# Fitting a minibinder to a peptidase C39 domain

The surface covered by this binder is mostly loop, rich in lysine and arginine, with aromatic side chains and exposed backbone among the charges. It belongs to a bacterial peptidase C39 domain-containing protein.

Target sequence: MEPVIQEEPTGCGIAASAALAGVSYAEAKQKANALGIYAADTTLWSETEHVRTLLREFGITVSPKETPFKAWESLPDKALLAIKWHTEQGKPFWHWVVFIREHGEAKVLDSKKALKFNTRRDFGRMKPKWYIEVSN

Starting binder, 82 residues: QIILDEDLVRRYIRNGQLDKAYDLLEEYGQSRFIGNKELEKRYQALWAELAEAYFAAKQYDKALDAVDDDPDYLIYLRAKKQ

In silico complex, binder last:
């Protein structure tokens, strides 16, 4: 599975969904926008349902709950992670990334355009708050 | 197992070659640190040193990039903003 680089400043949820679906950012964006999901829509930045809705459109099943992060070793083989989790005026915000374990190798797919490497293995620098298991 | 060259990173920072330190630390991050908590701790400390150097140089976007998900530096940036 390959990272997808986000093409909008607040597009990490769309990019994470694109990586899981194996499609381009533009294709995932087109599908999202048709559902009324926009990267710049600030009402979506503190909730998780729009990413579940988008993934469902790609036929991808995700857990209905966020599970508290405990350890990298205990993660399912495919998950959405919330990193850079923080609150502003009582509302939570985070950056979406994808955790994948393939052939015994764990990595994080990070859509941030400024990164030199969008496939990350610097697990100690990332402090996930919770994860959403992705099936199959 | 990767050999983290802390002296080289600190030399780049000391000489003001911050982008070279950044690139080198990103390259070290391609190795796997799972299970080596001492090495992860030293690696995170170097990123914090680089973030401080970027902040001192008024390169705030780069300082934020170096902080990434480090809560101690986020607290520091908030304090300096006031």
């Amino acid at each position: 599975m390959e990272p997808v680089i986000q093409e909008e400043p607040t597009g990490c949820g769309i990019a994470a969904s694109a990586a899981l679906a194996g499609v381009s950012y533009a294709e995932a964006k087109q599908k999202a926008n048709a559902l009324g999901i926009y990267a710049a829509d600030t009402t979506l930045w503190s909730e998780t349902e729009h990413v579940r809705t988008l993934l469902r459109e790609f036929g991808i099943t995700v857990s209905p709950k966020e599970t508290p992060f405990k350890a990298w070793e205990s993660l399912p083989d495919k998950a959405l992670l919330a990193i850079k989790w923080h609150t502003e005026q009582g509302k939570p915000f985070w950056h979406w990334v994808v955790f994948i374990r393939e052939h015994g190798e764990a990595k994080v797919l990070d859509s941030k355009k400024a990164l030199k490497f969008n496939t990350r293995r610097d697990f100690g620098r990332m402090k996930p708050k919770w994860y959403i298991e992705v099936s199959n | 197992q990767i050999i983290l060259d802390e002296d080289l990173v600190r030399r780049y920072i000391r000489n003001g070659q911050l982008d070279k330190a950044y690139d080198l630390l990103e390259e070290y991050g391609q190795s796997r640190f799972i299970g080596n908590k001492e090495l992860e701790k030293r690696y995170q400390a170097l990123w914090a040193e680089l973030a401080e150097a970027y902040f001192a140089a008024k390169q705030y976007d780069k300082a934020l990039d170096a902080v990434d998900d480090d809560p101690d530096y986020l607290i520091y940036l908030r304090a300096k903003k006031q």

All structures and binding changes here are computational predictions, unconfirmed by experiment. Each variant mutates the binder and is compared with the baseline, the best design so far.

## 1. What do E40N and W47Q do together?

The calculation disfavors the pair. In the starting binder's third helix, Glu40 grazes target Gly124 and Trp47 rests against target Arg125. Losing an aromatic face beside arginine may be costly, but the variant cannot be placed reliably and neither mutation is isolated.

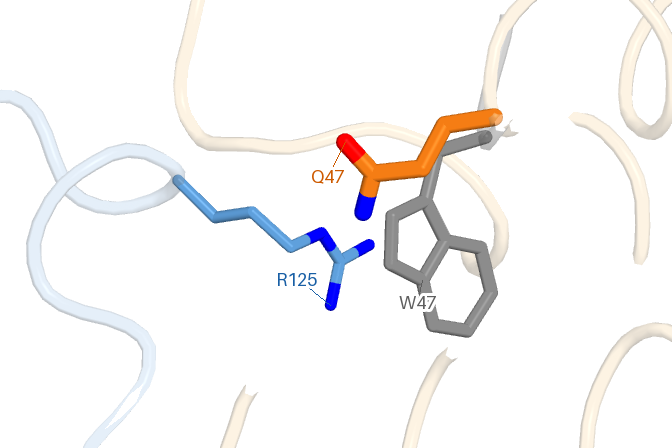
W47Q near target Arg125, overlaid on the earlier pose, with the old side chain gray, the new one orange and the target blue. Only one of the repeated predictions is pictured each time, with dashes for its possible hydrogen bonds; the discussion ignores those that don't recur across predictions.

## 2. How does D68H fare?

Predicted binding is reduced. Asp68, in a binder loop, forms salt bridges with target Lys84, Arg120 and Arg125. Histidine lacks the negative charge that suits this cluster, a likely explanation, although the variant's pose is uncertain.

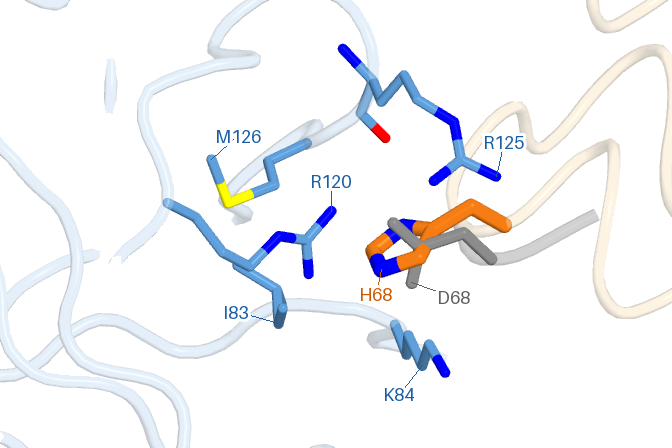
D68H among target Lys84, Arg120 and Arg125.

## 3. What follows from Q44E?

This variant ranks higher and becomes the baseline. Binder Gln44, in helix 3, hydrogen-bonds to the backbone of target Gly124, whereas glutamate pairs with target Lys127. An added acid plausibly suits this basic surface. The pose also shifts, bringing binder Tyr22, Ile34 and Lys37 to target Arg125, Trp72 and Glu73 respectively, at the expense of some helix 2 contacts.

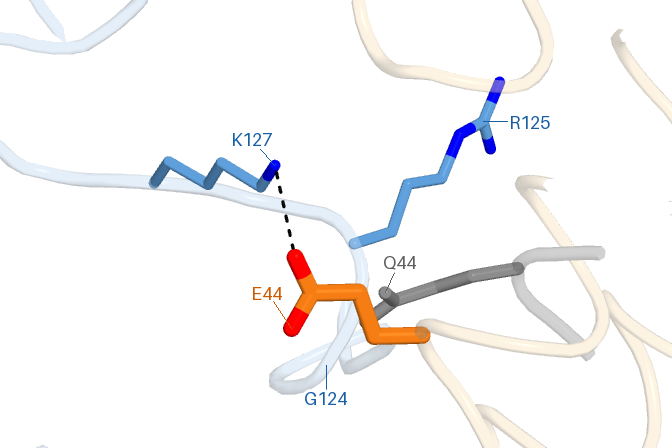
Q44E with target Gly124, Arg125 and Lys127.

## 4. How do G29E and I34G combine?

Together they are computed to be unfavorable. In binder helix 2, Glu29 lies against target Arg121 and Asp122, which glycine only brushes. In the following loop, removing the Ile34 side chain gives up nonpolar contact with target Trp72 and Phe123. This comparison cannot apportion the loss.

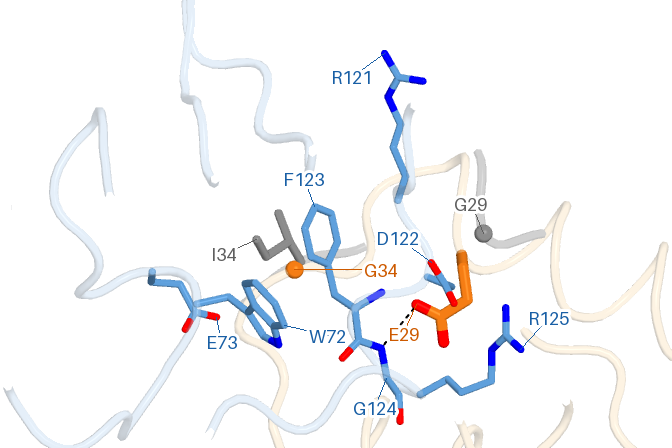
G29E and I34G with target Trp72, Arg121, Asp122 and Phe123.

## 5. What about Y43K with D68E?

The pair ranks far lower. Binder Tyr43, in helix 3, leans on target Asp122, while lysine finds no lasting partner. Binder Glu68 keeps the salt bridge to target Arg120 and adds one to Lys84, but approaches the target's acidic Asp110 in a shifted pose. Either the longer acid or the added positive charge could be responsible.

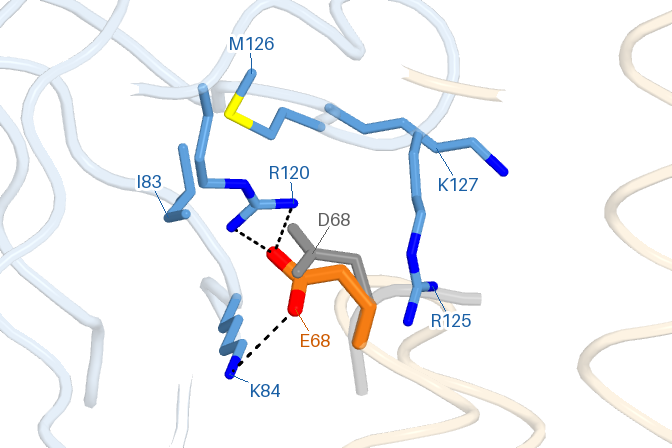
D68E with target Lys84, Arg120 and Arg125.

## 6. Does Y43L change the ranking?

It ranks lower. Leucine gives up the tyrosine's contact with target Asp122 and hardly reaches Gly124. The backbone hydrogen bond from binder Ala66 to target Arg125 also disappears, suggesting that the larger ring helps seat this baseline.

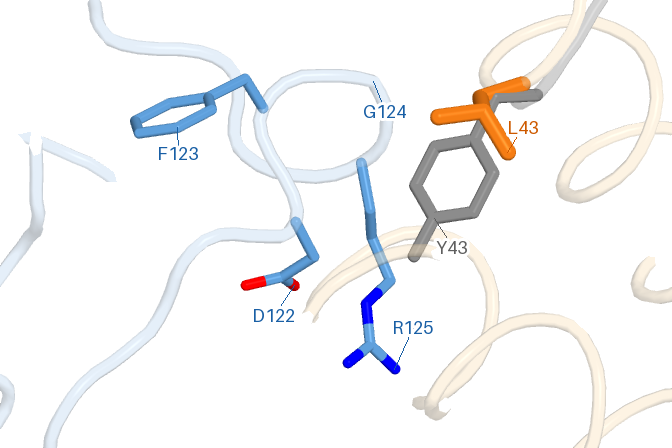
Y43L beside target Asp122 through Arg125.

## 7. Where does W47Q with D68A rank?

It falls far below the baseline. Binder Trp47 and Asp68 both lie against target Arg125, and the aspartate also touches target Met126 and pairs with Arg120. No dependable pose emerges for the variant. Removing the ring and the charge together probably takes too much support from this patch.

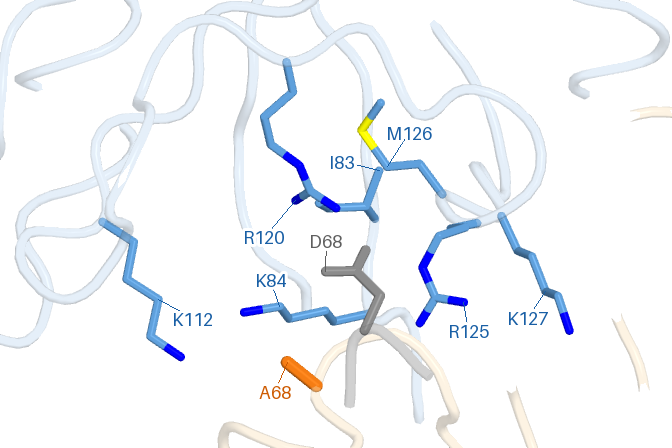
D68A with target Lys84, Arg120, Arg125 and Met126.

## 8. What does I34G do alone?

It is predicted to destabilize the complex. Glycine cannot replace the isoleucine's contacts with target Trp72 and Phe123, and binder Tyr22 loses its hydrogen bond to target Arg125. New contacts elsewhere apparently do not compensate.

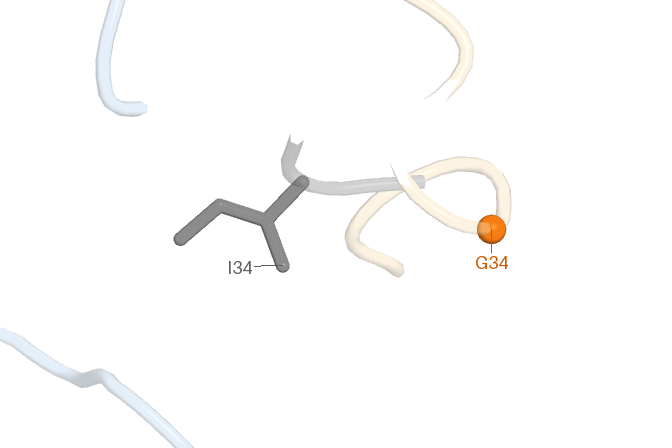
I34G with the old binder laid onto the new pose and no target residue near enough to draw.

## 9. What happens when I34G is paired with E40D?

Predicted binding is improved, and both mutations are carried forward. Binder Asp40 remains near the like charge of target Glu73 but now sits against Phe123, which binder Gly34 only skims. Binder Phe33 gains contact with target Glu105 and a backbone-to-backbone hydrogen bond with Ala106.

Comparison with variant 8 shows that E40D helps when Gly34 is present. Perhaps the shorter acid lets a more flexible loop settle against the target strand.

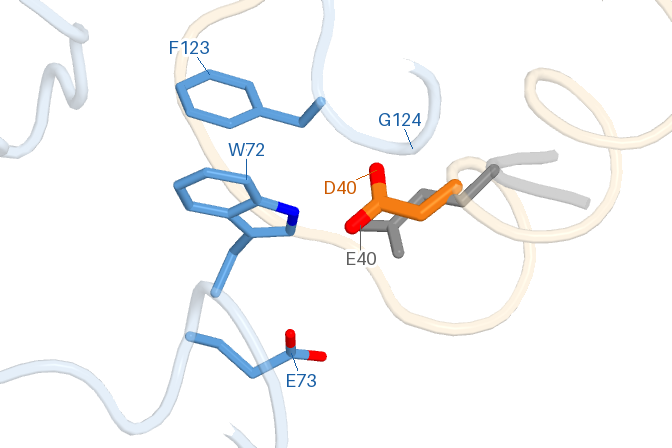
E40D with target Trp72, Glu73 and Phe123.

## 10. How do Q30Y and D40L fare?

They are strongly disfavored by the calculation. In the baseline, binder Gln30 rests on target Phe117 and binder Asp40 on target Phe123. More hydrophobic side chains might seem suited to these rings, but the variant has no trustworthy pose, so the cause remains unresolved.

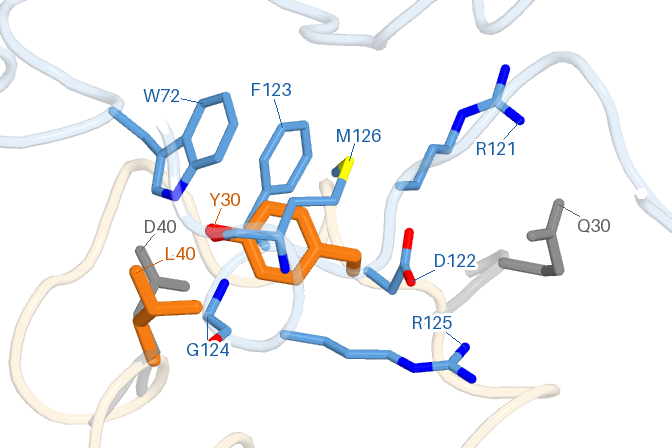
Q30Y and D40L overlaid on the earlier pose, with target Trp72 and Arg121 through Met126.

## 11. What is the effect of R32E?

Predicted binding is sharply reduced. Binder loop residue Arg32 lies against target Phe123 and hydrogen-bonds to its backbone. Glutamate does neither, and neighboring Phe33 loses its hold on target Glu105 and Ala106. Arginine's reach and hydrogen-bond donors seem to matter more here than complementing the surface's positive charge.

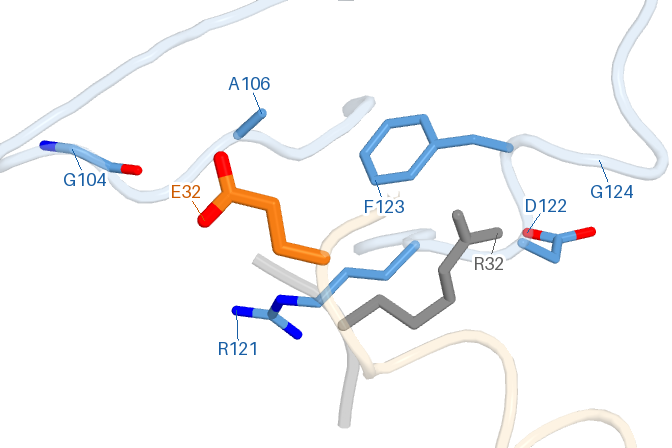
R32E with target Gly104, Ala106 and Phe123.

## 12. How does D40Q compare?

The mutation is computed to be unfavorable. It removes a like charge near target Glu73 but also gives up contact with Phe123, while binder Arg32 and Phe33 lose hydrogen bonds to the target backbone. With glutamate also ranking below aspartate alongside Gly34, a short side chain appears to fit better.

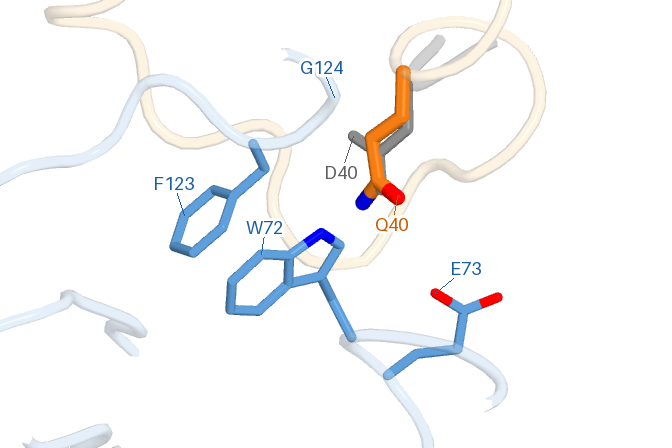
D40Q with target Glu73, Phe123 and Gly124.

## 13. What does F33V do?

The calculation favors it, and Val33 joins the baseline. Like phenylalanine, valine touches target Glu105 and bonds through its backbone to Ala106. Binder Arg32 gains a backbone hydrogen bond to target Arg121, but the contacts at position 33 itself do not explain the preference.

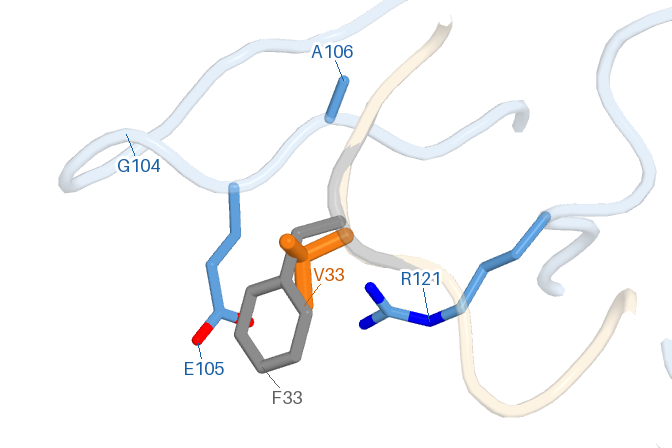
F33V with target Glu105, Ala106 and Arg121.

## 14. What comes of G29E with A48Y?

The pair is predicted to stabilize the complex, and both are kept. Where glycine makes only glancing contact, binder Glu29 lies against target Asp122 and hydrogen-bonds to the backbone of Phe123 and Gly124. Carboxylates are good partners for exposed backbone NH groups. Binder Gln30 also gains hydrogen bonds to the target backbone.

In helix 3, binder Tyr48 just reaches target Lys127, where alanine has no steady partner. The contacts point toward Glu29, but its effect is not isolated. Its different showing in variant 4 may reflect the changed surroundings.

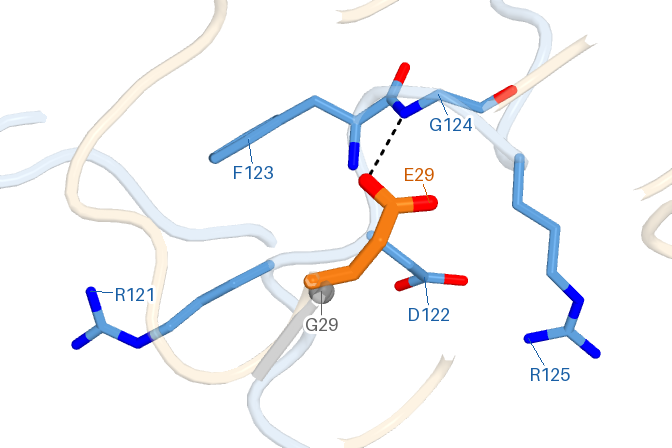
G29E with target Asp122, Phe123 and Gly124.

## 15. Where does A66L rank?

It ranks far lower. Binder Ala66, in helix 4, hydrogen-bonds through its backbone to target Arg125. With leucine, this bond and that of neighboring Asp65 are lost. The extra bulk may keep the binder's backbone from approaching closely.

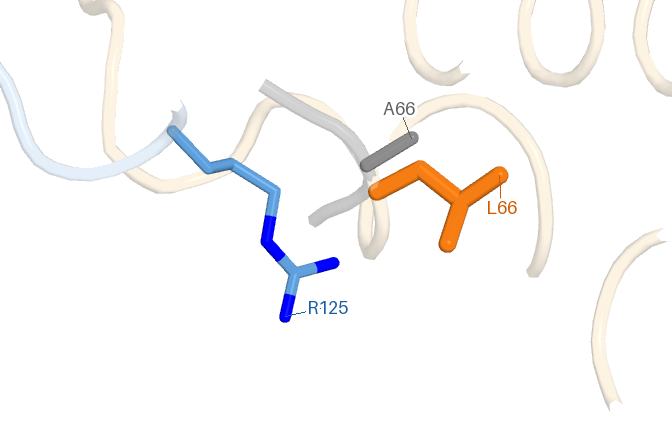
A66L beside target Arg125.

## 16. What follows from D70T?

The calculation strongly disfavors it. Binder loop residue Asp70 rests against target Lys127, which threonine scarcely contacts, and the distant binder residues Arg32 and Val33 lose contacts too. Weaker charge attraction is a plausible cause, although the baseline shows no salt bridge here.

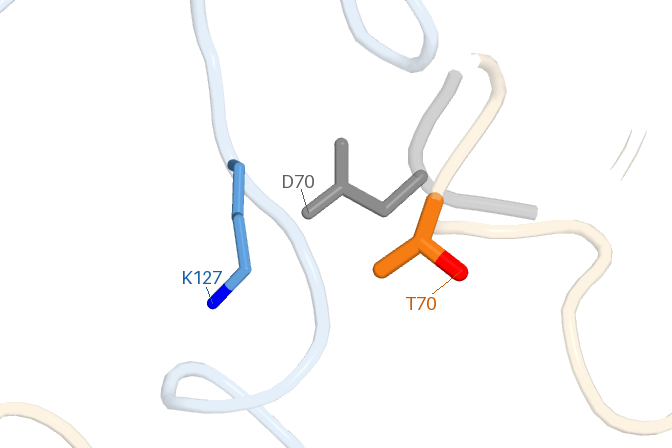
D70T beside target Lys127.

## 17. How does E29N fare?

Predicted binding is greatly reduced. Binder Asn29 still touches target Asp122 and bonds to its backbone, but the glutamate's hydrogen bonds to target Phe123 and Gly124 are gone. Binder Glu26 also leaves target Lys116 and Phe117. Glutamate's length, charge or both appear important in this setting.

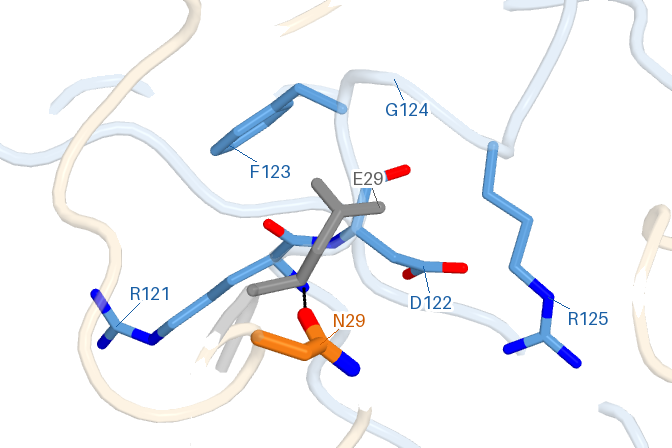
E29N with target Asp122, Phe123 and Gly124.

## The overall best design

Variant 14 ranks highest, far above the start, with a confidently predicted interface. It carries G29E, F33V, I34G, E40D, Q44E and A48Y.

Final sequence: QIILDEDLVRRYIRNGQLDKAYDLLEEYEQSRVGGNKELDKRYEALWYELAEAYFAAKQYDKALDAVDDDPDYLIYLRAKKQ

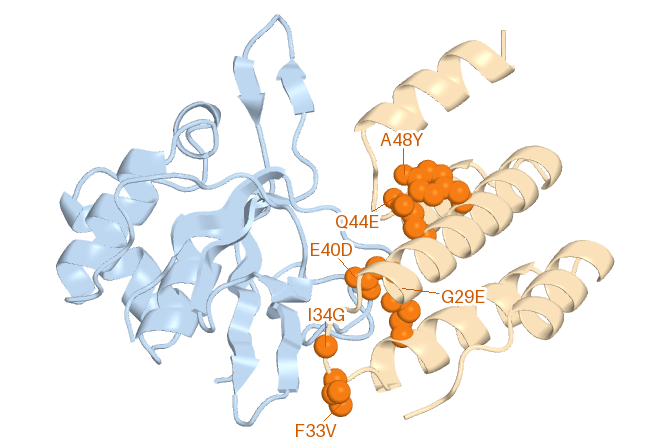
The final complex, with the target pale blue, the binder pale orange and side chains that differ from the start as orange spheres.

## What this target wants from a binder

The predictions favor an acidic binder loop, Asp68 through Asp70, facing target Lys84, Arg120, Arg125 and Lys127. Beside it, they favor a small Ala66 whose backbone reaches target Arg125. Binder Trp47 covers the same arginine, though it is never mutated alone. Glu44 and Tyr43 are preferred where tested, but neither is a main contact in the final model.

Along target Lys116 through Gly124, the modelled interface relies on binder Glu26 for a salt bridge, Glu29 and Gln30 for hydrogen bonds to backbone, and the long Arg32 for contact with Phe123. Binder Val33 is preferred over phenylalanine against the target strand, and Gly34 is favored only together with the short Asp40.

The calculations argue against neutralizing binder positions 68 or 70, adding bulk at 66, reversing the charge at 32, shortening Glu29 to asparagine or lengthening the side chain at 40.